# Refining a minibinder against a WYL domain-containing protein

The binder covered a patch of strands and loops on a WYL domain-containing protein, where hydrophobic side chains lay among charged ones. All structures and binding outcomes described here came from computation, and none was measured.

Target sequence: MNGLIAAAIEQRRLLKLVYSAGSRIVEPHVYGRTSDSKELLRCYQLAGESASRHRAGWKLLRARDVAAIEVLDVRFEPRAGYKPGDPAIRQVFARV

Starting binder, 89 residues: QVEAAASRSPRIRAALRRLERRFSRLLPGLAREVRTLFEIGFANDPDDAEQWLENVYRLFLRQVDPAHRPRLTRAYRRMRRFIRRVARQ

Co-folded model of the target and the binder:
């Protein structure tokens, strides 16, 4: 479990997520573990790299793929219409 | 087509740097965060730039000193109008 991700969700703060291909800035909404022990992060991406193109939008990211994490001092409100119950996430570590 | 996209990108980028400086002055306690959002938030497509700008504006509007809100809103509206103008031509 990554404590920075959980804390950012609880405090409703933005995350900068660093990948090998580049960085993303996201509003983290749900963080938890699947039945096969993968850790997933449901978030709204505001900016940054994507496999196909730069686009804002909902993403489901593997925590293992993130090389570095920075918690930003900018707060956000949960987005209308997000699904807090993701069936893939069996054990919730944090949610907004 | 490609030439038109390259011409628009430098103009949008220059305008975003000016907006970044204005937002940083209006939000001095969050200047580092403003810089980070603008550095990562460059968009190649004007429609993506407008969506990004609205998201960033809404975030900072909630956190800016209320006395500075009219200035923040005015800067946002000017940049939005510029992006929309570039998107048409």
């Amino acid at each position: 479990m990554n404590g920075l991700i959980a804390a950012a969700i609880e405090q409703r703060r933005l995350l900068k997520l660093v990948y090998s291909a580049g960085s993303r800035i996201v509003e983290p909404h749900v963080y938890g573990r699947t039945s096969d022990s993968k850790e997933l992060l449901r978030c709204y991406q505001l900016a940054g790299e994507s496999a196909s193109r730069h686009r804002a939008g909902w993403k489901l990211l593997r925590a293992r793929d993130v090389a570095a994490i920075e918690v930003l001092d900018v707060r956000f409100e949960p987005r209308a219409g997000y699904k807090p119950g993701d069936p893939a996430i069996r054990q919730v570590f944090a949610r907004v | 087509q490609v030439e038109a996209a390259a011409s628009r990108s430098p103009r949008i980028r220059a305008a975003l740097r000016r907006l970044e400086r204005r937002f940083s002055r209006l939000l001095p306690g969050l200047a580092r965060e403003v810089r980070t959002l603008f550095e990562i938030g460059f968009a190649n497509d004007p429609d993506d730039a407008e969506q990004w700008l609205e998201n960033v504006y809404r975030l900072f509007l909630r956190q800016v000193d209320p006395a500075h809100r009219p200035r923040l809103t005015r800067a946002y509206r000017r940049m939005r109008r510029f992006i929309r103008r570039v998107a048409r031509q």

On the target, Leu14, Ile25, Leu46, Ala47, Val74 and Phe76 supplied nonpolar surface. Around them lay the acidic Glu70, Asp73 and Glu77 and the basic Arg55 and Arg79. The binder met this patch mainly with its second and third helices. Each candidate was made from the working design, the best sequence up to that point, and compared with it.

## Candidate 1

The Phe42His and Gln63Leu changes were predicted to hurt binding severely. Loop position 42 had no steady contact with either side chain. In helix 3, however, Gln63 had rested against target Val74 and hydrogen-bonded to the backbone of target Arg75. Leucine cannot make that side-chain bond and only grazed Val74. Binder Arg62 picked up a bond to the same backbone, but packing by Leu30, Phe60 and Arg62 was lost. The starting design was kept.

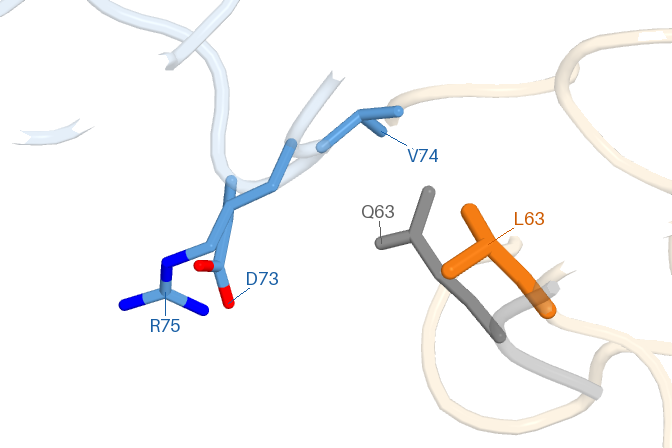
Gln63Leu beside target Asp73, Val74 and Arg75, with the old side chain gray, the new one orange and target residues blue. In every panel, a dashed line is a polar contact in that particular model; the text counts only contacts that most of the models share.

## Candidate 2

The predicted affinity with Glu33Asn, Asp48Ser and Gln63Lys was badly compromised. In helix 2, Asn33 kept the bond to the target's Asp73 backbone and added one to that of Val74. The cost probably lay in helix 3, where Ser48 gave up the salt bridge to target Arg55 and Lys63 lost both the Val74 packing and the Arg75 backbone bond.

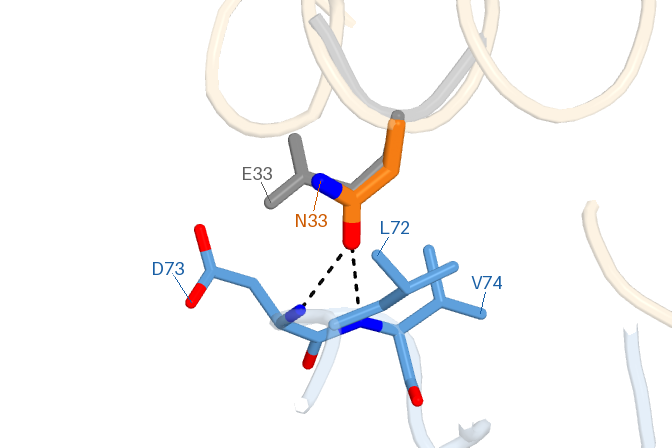
Glu33Asn with target Leu72, Asp73 and Val74.

## Candidate 3

Glu33Arg and Asp48Asn, placed in the working design, shifted predicted binding very unfavorably. Arginine might have seemed a natural partner for target Asp73, but Glu33 had been bonding to that residue's backbone, which a longer, positive side chain may not suit. Asn48 also removed the charge facing target Arg55. The complex could not be modelled reliably, so both explanations remained tentative.

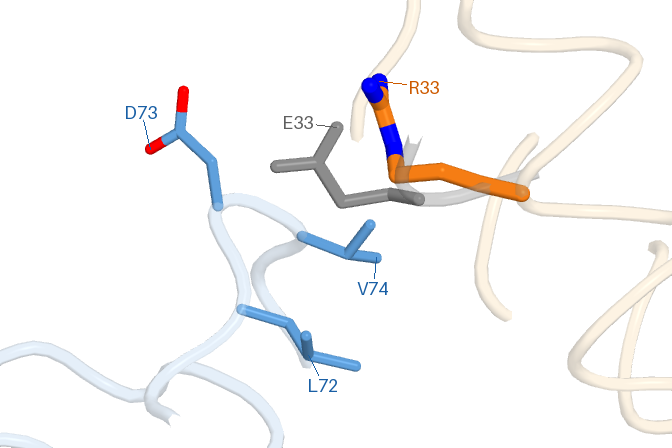
Glu33Arg laid onto the earlier design's pose, near target Leu72, Asp73 and Val74.

## Candidate 4

When Gln51Ile and Leu59Val were applied, predicted binding weakened. Both sat in helix 3. Position 51 only brushed target Tyr44 and Ala56, before and after. Leu59 had nestled against target Leu14, Val74 and Phe76, whereas the shorter valine reached only Val74, suggesting that this hydrophobic spot needed leucine's length.

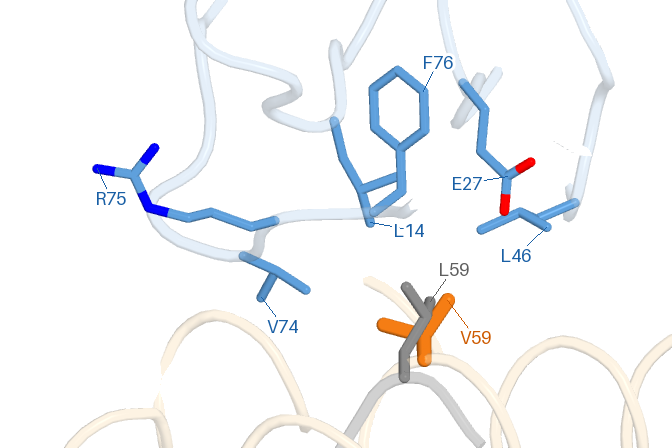
Leu59Val among target Leu14, Leu46, Val74 and Phe76.

## Candidate 5

Predicted affinity after Asp45Glu, Leu59Glu and Gln63Ala was greatly reduced, and no dependable binding arrangement emerged. The binder's loop residue Asp45 had hardly reached target Arg53, making the other substitutions likelier causes. Glu59 put a charge where leucine had met nonpolar surface, and Ala63 had no amide to offer the target's Arg75 backbone.

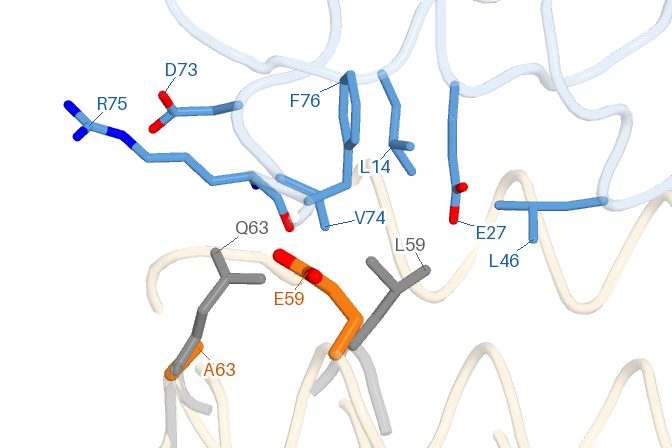
Leu59Glu and Gln63Ala laid onto the earlier design's pose, near target Leu14, Val74, Arg75 and Phe76.

## Candidate 6

Asn55Leu with Phe60His amounted to a large predicted setback. In helix 3, Asn55 had lain against target Leu46 while hydrogen-bonding to target Arg79, and Phe60 had covered target Val74. Leucine cannot form that bond, and histidine is a more polar partner for valine. Either could have mattered, but the binder's placement was too uncertain to tell.

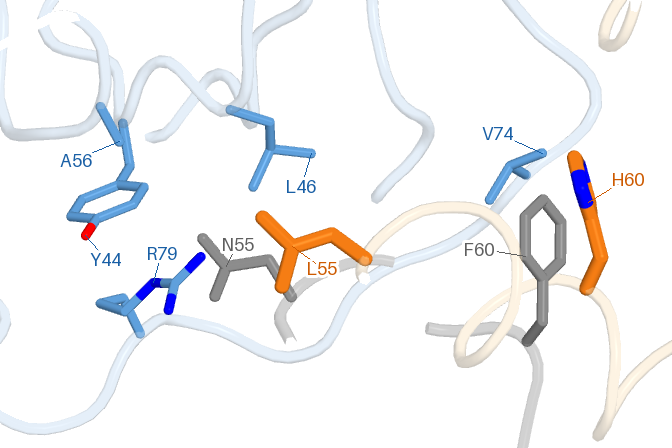
Asn55Leu and Phe60His with target Tyr44, Leu46, Val74 and Arg79.

## Candidate 7

The Leu37Ile, Asn55Ile and Leu59Ile changes hurt predicted binding. In helix 2, Ile37 kept target Ile25 and also reached Leu72. Ile55 held on to target Leu46 but lost the Arg79 hydrogen bond, while Ile59 kept Leu14 and traded Val74 and Phe76 for Leu46. Binder Arg62 also lost its salt bridge to target Glu77. The helix 3 losses seemed to outweigh the new packing.

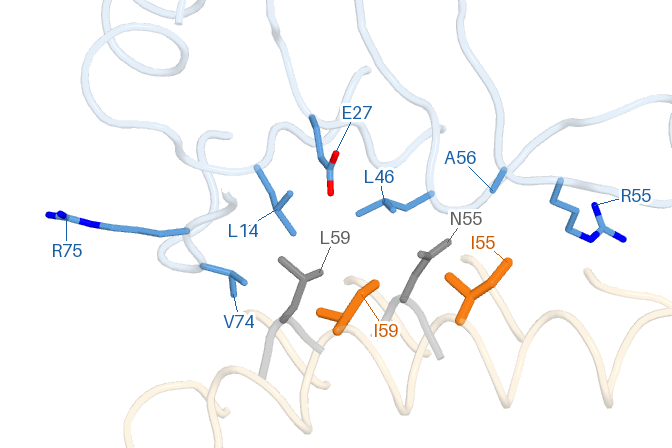
Leu59Ile and Asn55Ile with target Leu14, Leu46 and Val74.

## Candidate 8

With Glu33Asp and Asp48Glu, the predicted affinity was improved. The shorter Asp33 hydrogen-bonded to the backbones of both target Asp73 and Val74 and extended its packing to Leu72, though it still lay near Asp73's negative charge. Glu48 preserved the salt bridge to target Arg55, while binder Arg62 lost its own to Glu77.

A closer fit at position 33 was a plausible explanation, although neither substitution was tested alone. Both were carried forward into the new working design.

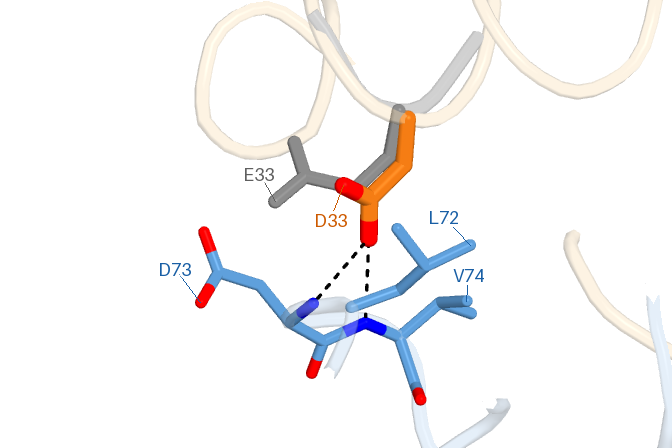
Glu33Asp with target Leu72, Asp73 and Val74.

## Candidate 9

Introducing Asp33Tyr, Asn44Tyr and Trp52Leu moved predicted binding far in the unfavorable direction. Tyr33 lost the bond to the target's Val74 backbone, and binder Leu30 and Gln63 lost packing on that same loop. Binder loop position 44 exchanged a hydrogen bond to target Arg55 for packing. In helix 3, Leu52 scarcely reached target Ala47, where tryptophan had rested. New contacts, including a salt bridge from binder Asp45 to target Arg53, apparently did not compensate.

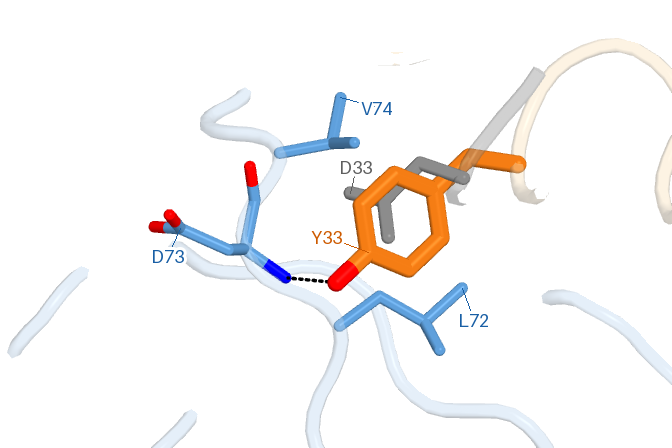
Asp33Tyr beside target Leu72, Asp73 and Val74.

## Candidate 10

Once Arg32Tyr, Asp33Glu and Leu59Ala were applied, the modelled interaction weakened. In helix 2, Tyr32 replaced a salt bridge to target Glu70 with a hydrogen bond and packing. Returning to Glu33 gave up the Val74 backbone bond and the Leu72 contact, and Ala59 was too small to do more than skim the target's hydrophobic patch. Any of these could have contributed.

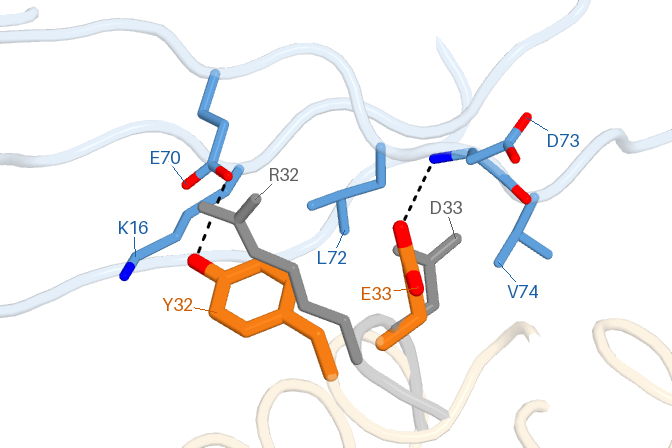
Asp33Glu and Arg32Tyr with target Glu70, Leu72, Asp73 and Val74.

## Candidate 11

After Ile40Asp, Leu59Asp and Arg62Asn, predicted affinity fell sharply, leaving no trustworthy model of the complex. Ile40, in helix 2, had fitted against target Lys16, Ser23, Ile25 and Ala47, and Arg62 had leaned on target Glu77. Burying aspartate at positions 40 and 59 would mean stripping water from charged groups, a likely penalty even with Lys16 nearby.

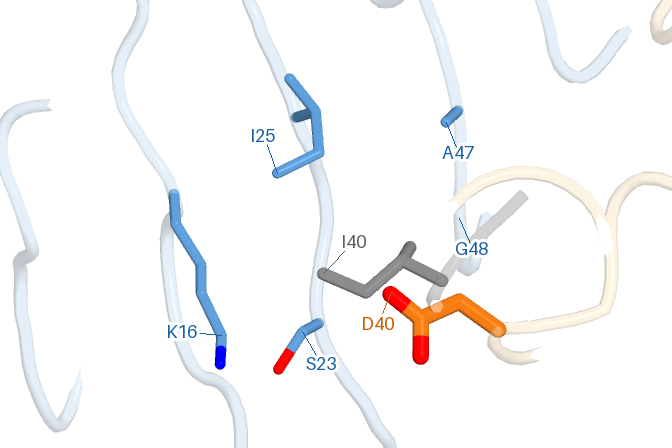
Ile40Asp laid onto the earlier design's pose, near target Lys16, Ser23, Ile25 and Ala47.

## Candidate 12

Leu16Phe with Asn55Asp came out as a roughly neutral change in predicted binding. Position 16, in helix 1, had no lasting contact with the target. Asp55 stayed against target Leu46 and turned the hydrogen bond with Arg79 into a salt bridge, while binder Leu37 gained contact with target Leu14. The contacts did not explain why no benefit followed, and the working design stayed as it was.

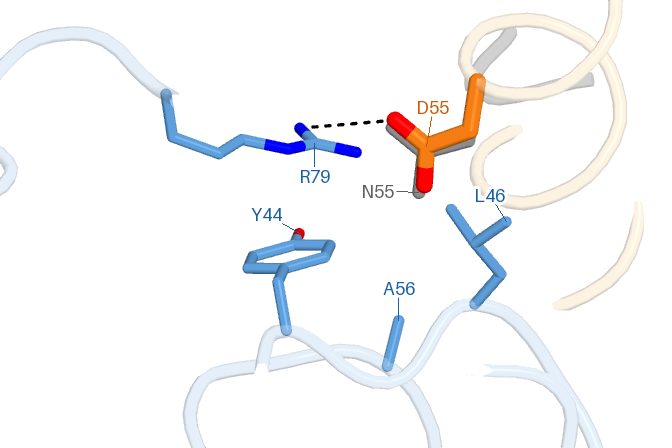
Asn55Asp with target Tyr44, Leu46, Ala56 and Arg79.

## Candidate 13

The Asn44Asp, Glu48Thr and Phe60Tyr changes were expected to hurt binding greatly. Binder Asp44 lost the hydrogen bond to target Arg55 despite its complementary charge. Thr48 touched Arg55 and bonded to the target's Arg53 backbone, but could not keep the salt bridge. Tyr60 still covered target Val74, so the looser hold on Arg55 was the more evident suspect.

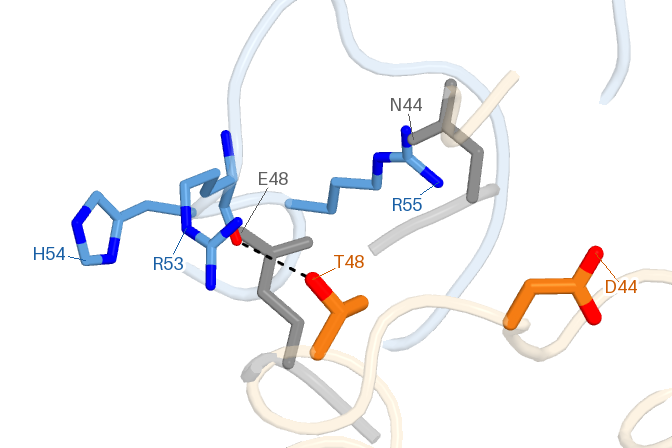
Glu48Thr and Asn44Asp with target Arg53, His54 and Arg55.

## Candidate 14

For Asp33Tyr and Trp52Leu, computed affinity was heavily compromised. This repeated candidate 9 without Asn44Tyr, showing that the loop substitution was not needed for a large drop. Again the bond from position 33 to the target's Val74 backbone disappeared, Leu52 made only glancing contact, and binder Leu30 and Gln63 lost their packing against Val74.

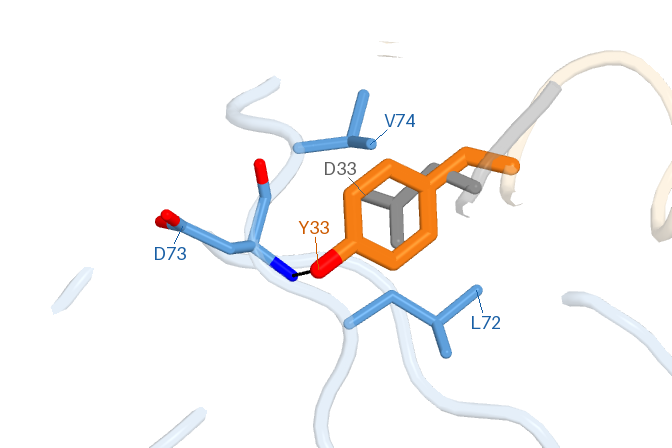
Asp33Tyr next to target Leu72, Asp73 and Val74.

## Candidate 15

Asp33Tyr and Glu48Ser, added to the working design, shifted predicted binding strongly for the worse. Tyr33 made neither backbone bond to target Asp73 or Val74, and Ser48 lost the salt bridge to target Arg55. Binder Leu30 and Gln63 lost packing as before, this time with Trp52 intact. That recurrence suggested the bulky ring crowded the target's loop, though tyrosine was never tried alone.

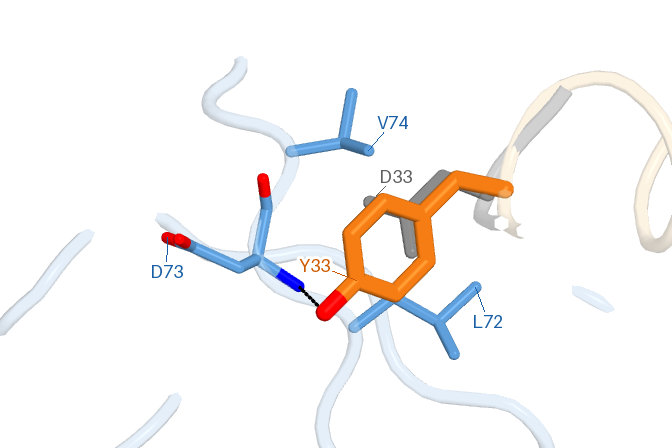
Asp33Tyr alongside target Leu72, Asp73 and Val74.

## Candidate 16

When Leu37Ile, Trp52Phe and Asn55Asp were applied, predicted binding strengthened. Ile37 spanned target Ile25 and Leu72, and Phe52 kept the Ala47 contact with a smaller ring. Asp55 formed a salt bridge with target Arg79, lay against Leu46 and Tyr44, and hydrogen-bonded to Tyr44. Binder Leu59 lost contact with target Val74.

Asp55 had not engaged Tyr44 this way in candidate 12, so the smaller ring at 52 may have let it settle differently. The gain could be assigned only to the set, and all three substitutions entered the working design.

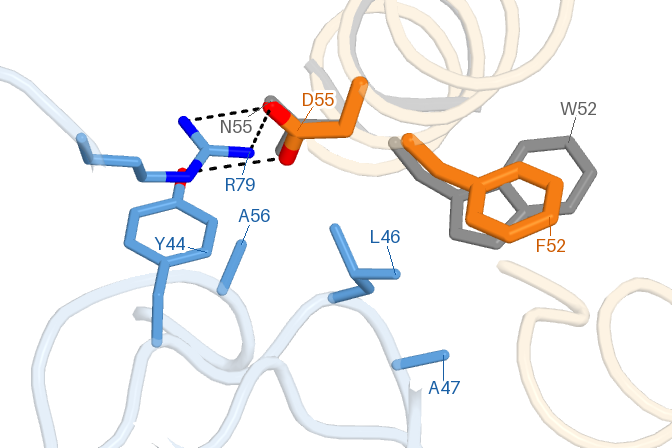
Asn55Asp and Trp52Phe with target Tyr44, Leu46, Ala47 and Arg79.

## Candidate 17

Expected affinity after Ile37Val, Leu59Lys and Gln63Ile was much reduced, and the binder could not be placed with confidence. Valine shortened the side chain that had spanned target Ile25 and Leu72. Lysine brought a charge toward target Leu14, Leu46 and Phe76, and isoleucine removed the amide that bonded to the Arg75 backbone. Each was a plausible liability.

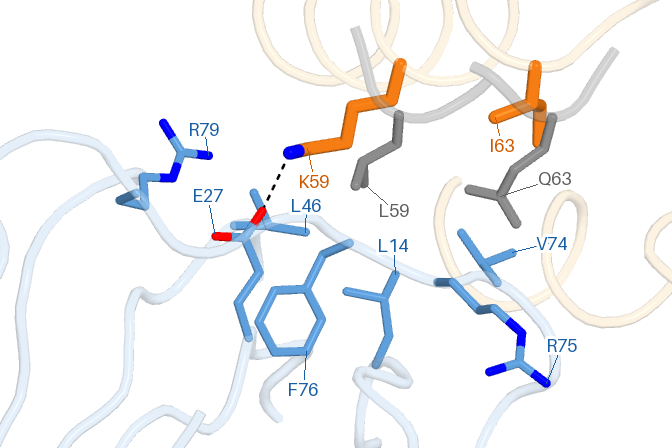
Leu59Lys and Gln63Ile with target Leu14, Leu46, Val74, Arg75 and Phe76.

## Candidate 18

Gly41Gln with Arg58Ile was, in the predictions, a major setback. Gly41, in helix 2, had just brushed target Ala47, so there may have been little room for glutamine. Removing Arg58 from helix 3 should have relieved repulsion from target Arg79, but no benefit was evident. Without a reliable structure, crowding at position 41 remained a guess.

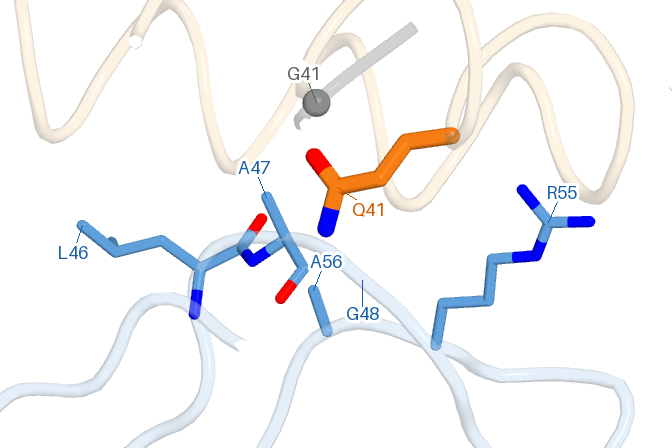
Gly41Gln laid onto the earlier design's pose, near target Leu46, Ala47 and Gly48.

## The resulting design

The best design was candidate 16, carrying Glu33Asp, Leu37Ile, Asp48Glu, Trp52Phe and Asn55Asp. It was predicted to bind far better than the start, with a confidently modelled interface.

Final sequence: QVEAAASRSPRIRAALRRLERRFSRLLPGLARDVRTIFEIGFANDPDEAEQFLEDVYRLFLRQVDPAHRPRLTRAYRRMRRFIRRVARQ

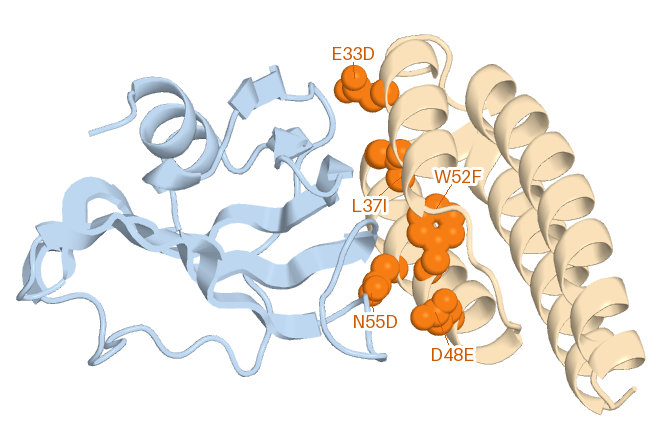
The whole final complex, with the target pale blue, the binder pale orange and side chains that differ from the start as orange spheres.

## What this target wants from a binder

Because substitutions came in groups, these preferences were inferences. The predictions favored hydrophobic binder residues over the nonpolar surface: Ile37 against target Ile25 and Leu72, Ile40 against Ile25 and Ala47, Phe52 against Ala47, Leu59 against Leu14, Leu46 and Phe76, and Phe60 against Val74.

They also favored polar side chains that engaged the target's loop backbone, with the short Asp33 at Asp73 and Val74, and Gln63 at Arg75. Complementary charges completed the interface: binder Arg32 at target Glu70, Asp55 at Arg79 and Tyr44, and an acid at position 48 beside Arg55, although the final model showed Glu48 only packing there.

The predictions argued against charged, smaller or beta-branched residues at binder position 59, a charge at 40, tyrosine or arginine at 33, and loss of the acid at 48, the glutamine at 63 or the polar group at 55. Enlarging Gly41 also looked risky. The favored designs came from modest changes in size, shape and charge that preserved the backbone bonds and hydrophobic fit.